Target, a YhbY family RNA-binding protein from a Candidatus Woesearchaeota archaeon: MQKENIDIQVGKNGITPSLIEEIKKHLRAKKDVKVKFLKSFIGDKDRREVAENLNAQLPKKGKLIGNTLMIKN

Starting antibody Fv: VH: EVQLQESGPSLVKPSQTLSLTCSVTGDSDTDDLLNWIRKFPGNKLEYMGYIDDDYDAIYNPSLESRISITRDTSKNQYYLQLNSVTTEDTATYFCARFTIDEEIFYWGQGTTLTVSS VL: QAVVTQESALTTSPGETVTLTCRSSTGAIADDYNVNWVQEKPDHLFTGLIGGTSNRVPGVPARFSGSLIGDKAALTITGAQTEDEAIYFCALLHADDSVFGGGTKLTVL

The predicted pose of the binder on its target:
């Protein structure tokens, strides 16, 4: 069965506990997840640090490409 | 099929700004990165930077003070500006589309730009 | 900043299997790297071959394959052909760092 690709955008509200739980839910369902850090969120933040902090809260670590964290299940 | 074509002047004088356009035709994925890469005489490649679908541009630190990458979505065009050029900026300039899902570059044809008096 | 090293030149013959390698000065190339291979032919004709370390670009012949071998990334051409004579660049994309190797000139005699 072909995996579904889930797109999640992080805007000015940032990375919330509900967003993290949504990501975890899709990963448990064997779906790949793309998390795009929008300009309104990422701004002048260190996106490597942002990605590392998010990855630390996930059961599976994603790969950062540009402003997108690619989490392949 | 997506195609990329660079255009602009072939000669620029020192201290001026080079300006190049990348025109993209055909169907394209909306989340791809549009990159600028240059090849110097002597076959050295340098990654210059990219712009994403959210208009966020990220540059090679060595160029950050001089470079600007922008886009016009209505024209499906991308622009490179490099300020205060010297003869060391003589190169063949490429735009390249990087697909996030496949992690693949699709290259333009390249345009040679010479910086000379 | 990482330095990416490739063989400067390799010679093979039609029908042979040849492997080009790509090495990082910062250590082993792990599976969290994004390794790209690109072919350059005359008149600045750049064609992407491999992305994501092993993903063949659509339309690229099946004789081209990408992999990790030991500490290095590798491009393998199984059954080289005369039209494969070209310069081959690897690029290492790790997080936001994008660095090209110096290129390998492959001669097919």

The site was a hydrophobic patch, built around target Ile65 and Met70 on β-strands and ringed by lysines and arginines. Heavy Phe98 rested on target Ile65, and heavy Ile100 on target Thr68 and Met70. Around them, acidic antibody residues paired with target Lys34, Lys36 and Lys63 on strands, and with Arg47 and Arg48 on a helix.

Antibody residues are labelled heavy or light and numbered sequentially along each chain. All structures and effects on binding were computed predictions, presumably reasonable but not measured. Each variant was compared with the reference, the best design up to that point.

## Variant 1: light 34

Light p.Asn34Val was classified as affinity-enhancing in the prediction and became the reference. In CDR-L1, asparagine had only grazed target Ile65, whereas valine packed against it. A nonpolar partner probably suited that side chain, enough to outweigh the lost salt bridges from light Asp96 and Asp97 to target Arg48.

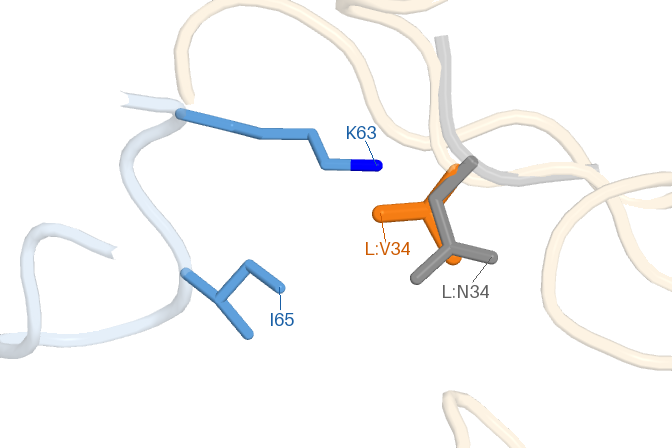
Light p.Asn34Val is shown with the old side chain gray, the new one orange, and target Lys63 and Ile65 blue. These views use one predicted model apiece and draw its polar contacts as dashes; the text goes by what most predictions agree on, which may be fewer bonds.

## Variant 2: heavy 103 and light 96

With heavy p.Glu103Thr and light p.Asp96Asn, the complex was predicted to form less readily. The threonine gave up a salt bridge to target Lys63 and most contact with Ile65. The asparagine traded a salt bridge to target Arg47 for a hydrogen bond to the Gly66 backbone. Removing acids from this basic site plausibly hurt, though neither edit was tested alone.

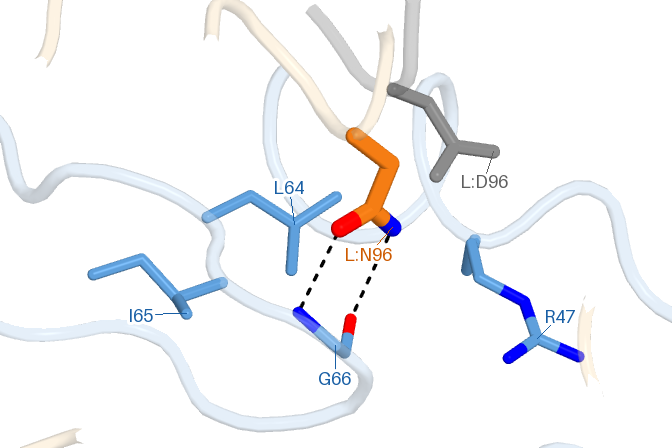
Light p.Asp96Asn is shown beside target Arg47, Leu64, Ile65 and Gly66.

## Variant 3: heavy 33

Against the reference, heavy p.Leu33Asn lost heavily on predicted binding. Leucine had only brushed target Ile65, asparagine made no lasting contact, and the antibody shifted on the target. So little direct contact hardly explained the loss; the leucine may have supported the neighbouring loops.

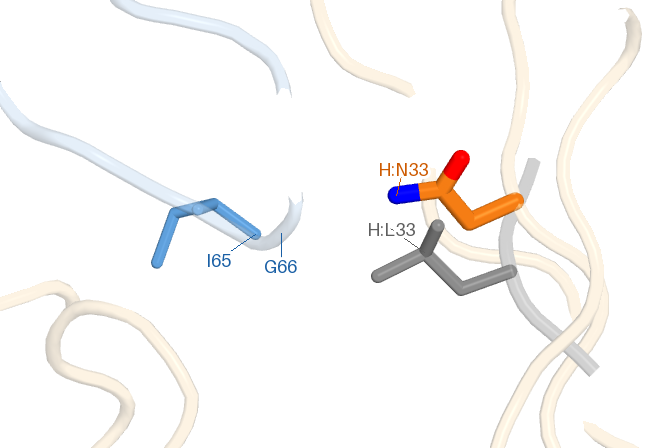
Heavy p.Leu33Asn is shown near target Ile65 and Gly66.

## Variant 4: heavy 100

Heavy p.Ile100Asn pushed modelled binding sharply downward. This CDR-H3 isoleucine had spanned target Ile65, Thr68 and Met70, while asparagine kept only Met70. An amide was probably a poor cover for this largely nonpolar surface, and new polar contacts elsewhere did not compensate.

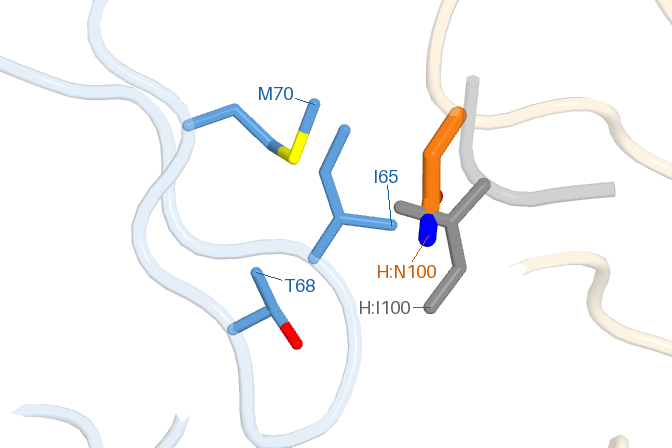
Heavy p.Ile100Asn is shown with target Ile65, Thr68 and Met70.

## Variant 5: light 34

The prediction classed light p.Val34Leu as affinity-reducing. Leucine still lay against target Ile65, but heavy Ile100 and Glu103 no longer did, and heavy Glu103 switched its salt bridge from target Lys63 to Lys72. The larger side chain may have crowded its neighbours, suggesting that size mattered alongside hydrophobicity.

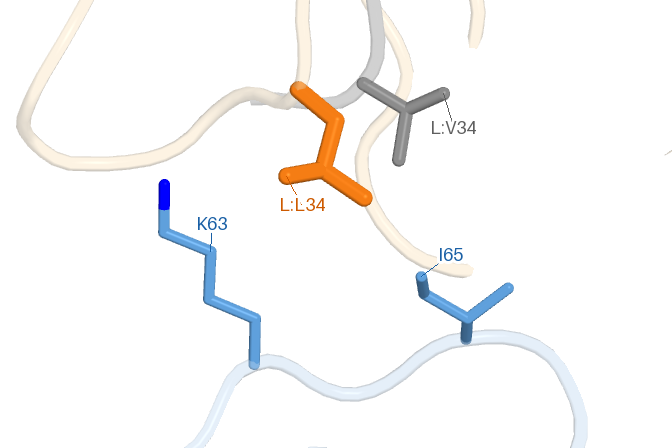
Light p.Val34Leu is shown beside target Lys63 and Ile65.

## Variant 6: heavy 101

After heavy p.Asp101Glu, the complex was expected to form about as readily, and the reference stayed. Either acid paired with target Lys34. Glutamate added hydrogen bonds to target Asn5 and Lys72 but approached the negative charge of Asp7, so attraction and repulsion may have cancelled.

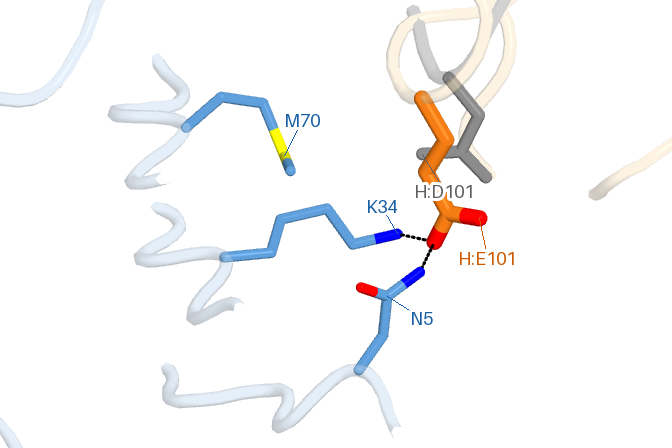
Heavy p.Asp101Glu is shown with target Asn5, Lys34 and Met70.

## Variant 7: heavy 98 and light 32

Heavy p.Phe98Leu with light p.Asp32Phe lost to the reference on computed binding. The heavy-chain leucine scarcely reached target Ile65, where the aromatic ring had packed. The light-chain phenylalanine found no stable partner, where aspartate had skimmed target Lys63. Poorer coverage of target Ile65 was a plausible cause, but the edits' effects could not be separated.

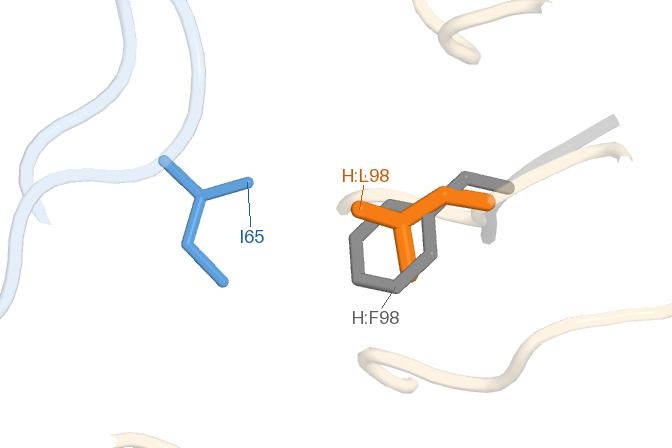
Heavy p.Phe98Leu is shown beside target Ile65.

## Variant 8: light 32 and 95

Together, light p.Asp32Arg and p.Ala95Asn drove predicted binding far downward. Arginine, like the aspartate before it, hardly met target Lys63. Alanine had grazed target Arg48, whereas asparagine settled against Leu64, Ile65 and Gly66. The antibody moved, breaking the salt bridges from heavy Asp31 to target Lys34 and from heavy Asp52 to target Lys36. A positive charge near the target's lysines may have contributed, though either edit could have caused the move.

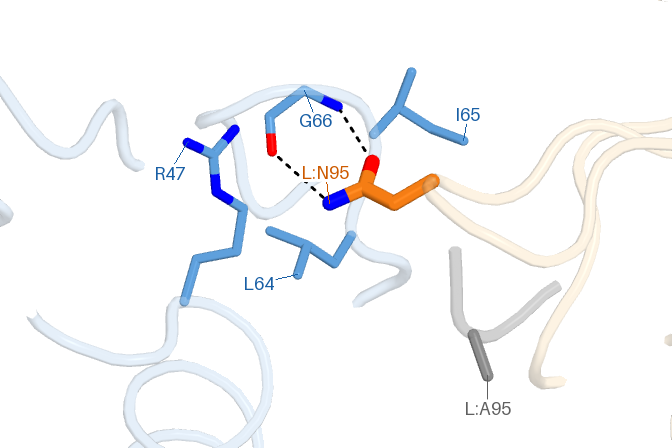
Light p.Ala95Asn is shown with target Arg47, Leu64, Ile65 and Gly66, the old binder overlaid on the new pose.

## Variant 9: heavy 55

Heavy p.Tyr55Gly was predicted to be affinity-reducing. The tyrosine's backbone had hydrogen-bonded to target Lys39, while glycine held no steady contact, and the neighbouring heavy Asp54 and Asp56 changed partners. Glycine frees the backbone, so it may have loosened CDR-H2.

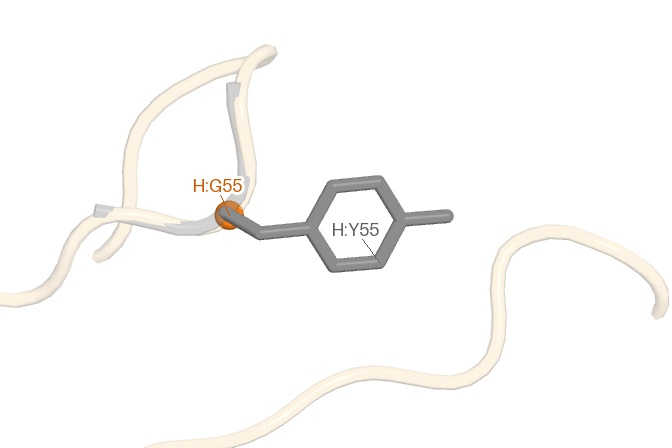
Heavy p.Tyr55Gly is shown with the old binder overlaid on the new pose and no target residue near enough to draw.

## Variant 10: heavy 98 and 100

With heavy p.Phe98Tyr and p.Ile100Leu, the complex was expected to form less readily. Both positions kept their packing partners, but heavy Glu103 left target Lys63 and Ile65 for Lys72, and heavy Asp31 came near the like-charged target Asp7. One or both of these conservative edits may have disturbed the surrounding fit.

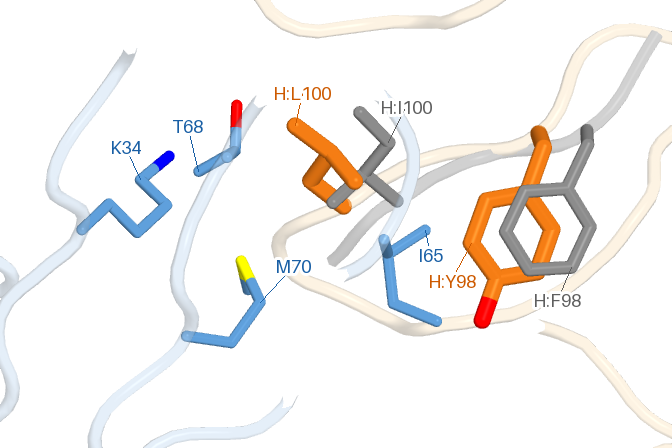
Heavy p.Phe98Tyr and p.Ile100Leu are shown with target Lys34, Ile65, Thr68 and Met70.

## Variant 11: light 96

Light p.Asp96Glu roughly tied with the reference on predicted binding and was not kept. Aspartate had formed a salt bridge with target Arg47, whereas glutamate lay against Arg47 and Leu64. Packing by the longer side chain perhaps made up for the lost charge pair.

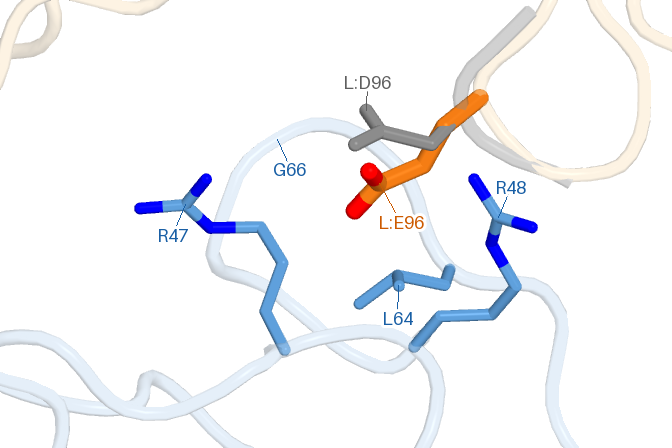
Light p.Asp96Glu is shown among target Arg47, Arg48, Leu64 and Gly66.

## Variant 12: heavy 54

Heavy p.Asp54Trp pushed computed binding downward. Tryptophan spread over target Lys36, Phe37, Leu38 and Lys39, replacing aspartate's hydrogen bond to the Lys39 backbone. Heavy Tyr55 and Asp56 lost hydrogen bonds too. The added bulk apparently did not repay the disruption of this polar network.

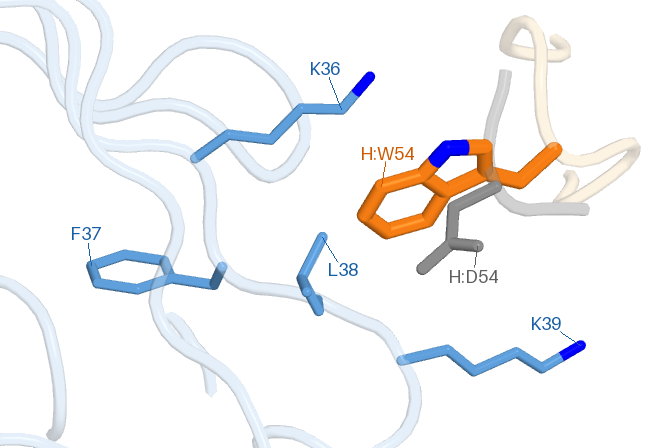
Heavy p.Asp54Trp is shown with target Lys36, Phe37, Leu38 and Lys39.

## Variant 13: light 95 and 97

Light p.Ala95Asn with p.Asp97Glu was predicted to be affinity-enhancing, and both edits entered the reference. Alanine had only skimmed target Arg48, and aspartate had lacked a steady partner. Both new residues packed against that arginine, and the asparagine's backbone hydrogen-bonded to it. Elsewhere, light Leu93 reached target Ile65 and several heavy-chain contacts rearranged.

A closer fit around target Arg48 probably helped, though the credit belonged to the pair. The same asparagine had sat differently in variant 8, so its role seemed to depend on the accompanying edit.

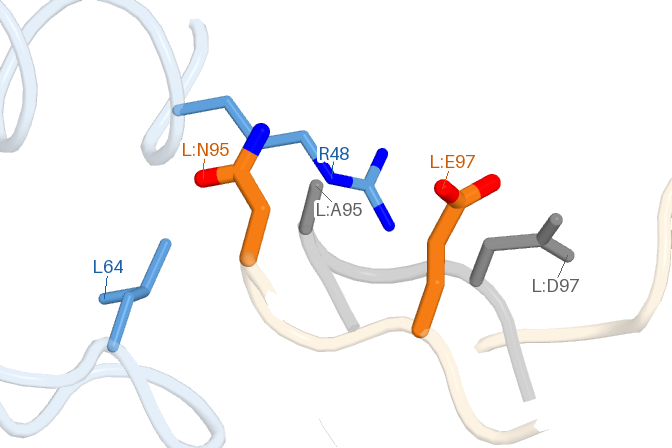
Light p.Ala95Asn and p.Asp97Glu are shown beside target Arg48 and Leu64.

## Variant 14: light 31

After light p.Asp31Glu, the complex was predicted to form about as readily, leaving the reference unchanged. Aspartate had grazed target Lys63, while glutamate formed a salt bridge with Lys60. Such a pair on a loop may gain little, because water already solvates both charges well.

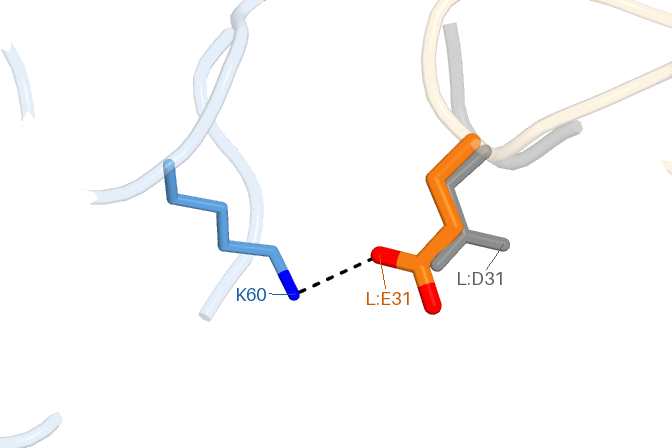
Light p.Asp31Glu is shown with target Lys60.

## Variant 15: light 32 and 93

Against the reference, light p.Asp32Gly with p.Leu93Met lost on modelled binding. Glycine removed the salt bridge that the aspartate had by then formed with target Lys61. Methionine kept leucine's contact with target Ile65, but heavy Ile100 slipped off target Thr68. Lost charge, a looser loop or altered packing could each have been responsible.

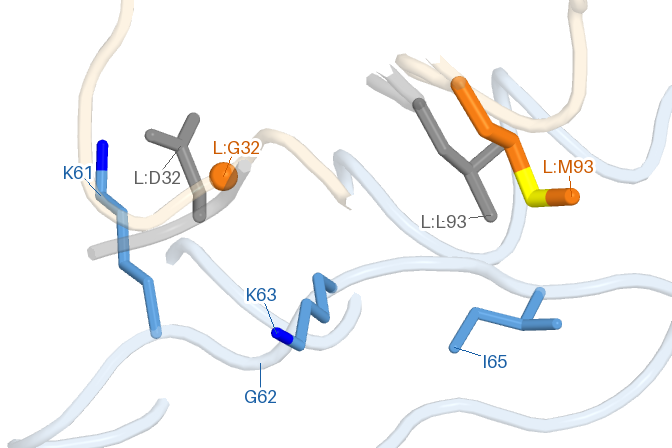
Light p.Asp32Gly and p.Leu93Met are shown with target Lys61, Gly62, Lys63 and Ile65.

## Variant 16: heavy 58

Heavy p.Ile58Ala pushed predicted binding upward and was carried into the reference. Isoleucine had pressed against target Arg47, which alanine scarcely reached, and light Asp96 also stopped packing there. These lost contacts did not explain the gain, although the smaller side chain may have relieved crowding.

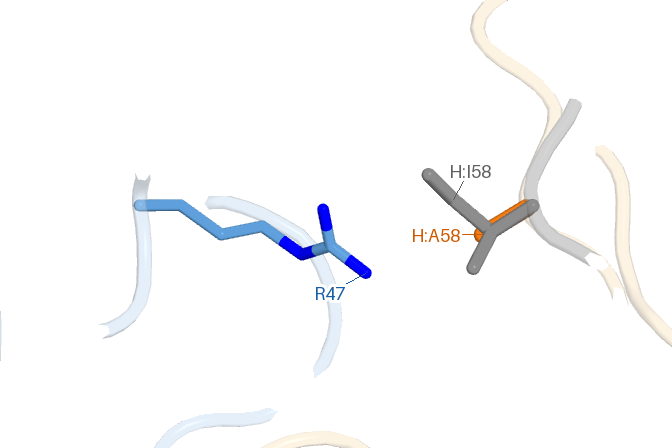
Heavy p.Ile58Ala is shown beside target Arg47.

## Variant 17: light 31

On the new reference, light p.Asp31Glu was predicted to be affinity-neutral and was not kept. Aspartate had brushed target Lys60 and Lys63, and glutamate brushed only Lys63, against which heavy Glu103 now packed. The salt bridge of variant 14 did not return, consistent with its being dispensable.

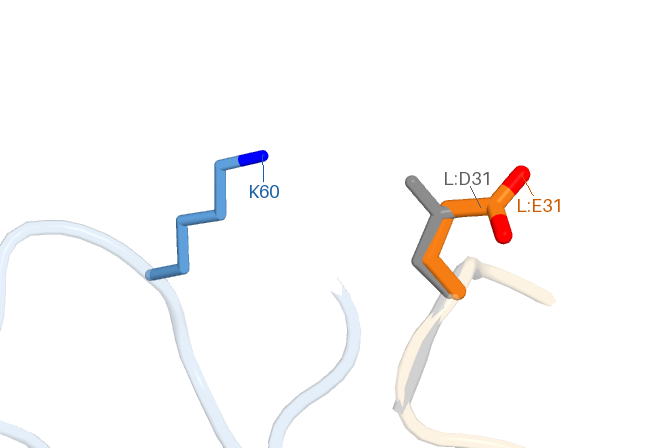
Light p.Asp31Glu is shown near target Lys60.

## The resulting design

The best design overall was variant 16: VH: EVQLQESGPSLVKPSQTLSLTCSVTGDSDTDDLLNWIRKFPGNKLEYMGYIDDDYDAAYNPSLESRISITRDTSKNQYYLQLNSVTTEDTATYFCARFTIDEEIFYWGQGTTLTVSS VL: QAVVTQESALTTSPGETVTLTCRSSTGAIADDYVVNWVQEKPDHLFTGLIGGTSNRVPGVPARFSGSLIGDKAALTITGAQTEDEAIYFCALLHNDESVFGGGTKLTVL

It carried light p.Asn34Val, p.Ala95Asn and p.Asp97Glu, plus heavy p.Ile58Ala. Its predicted binding was far better than that of the start, and its interface was modelled with confidence.

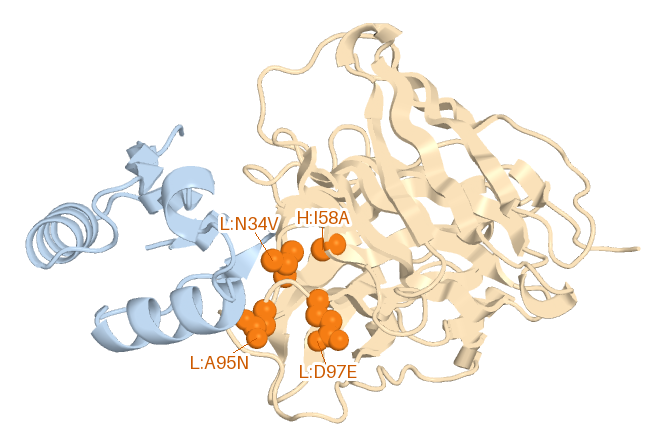
The whole final complex is shown with the target pale blue, the binder pale orange, and side chains that differ from the start as orange spheres.

## What the predictions favored

At the centre, the predictions favored closely fitted nonpolar side chains: heavy Phe98 and light Leu93 on target Ile65, and heavy Ile100 across target Ile65, Thr68 and Met70. At light 34, valine did better than asparagine or leucine, and it ended up against target Lys63.

Around that core, they favored acids facing the basic rim. Heavy Asp31 and Asp101 met target Lys34, heavy Asp54 and Asp56 met target Lys36 and Lys39, and heavy Glu103 met target Lys63 and Lys72. Light Asp32 paired with target Lys61, and light Asp96 with target Arg47. Near the target's helical arginines, the preferred combination was light Asn95 with Glu97, and a small alanine at heavy 58.

The predictions argued against polar asparagine at heavy 33 or 100, glycine at heavy 55 and bulky tryptophan at heavy 54. Every variant that gave up an acidic side chain also fared worse, although most carried a second edit, while lengthening an acid alone made little difference. Overall, they favored a snug hydrophobic core and a preserved acidic border over simply adding contacts.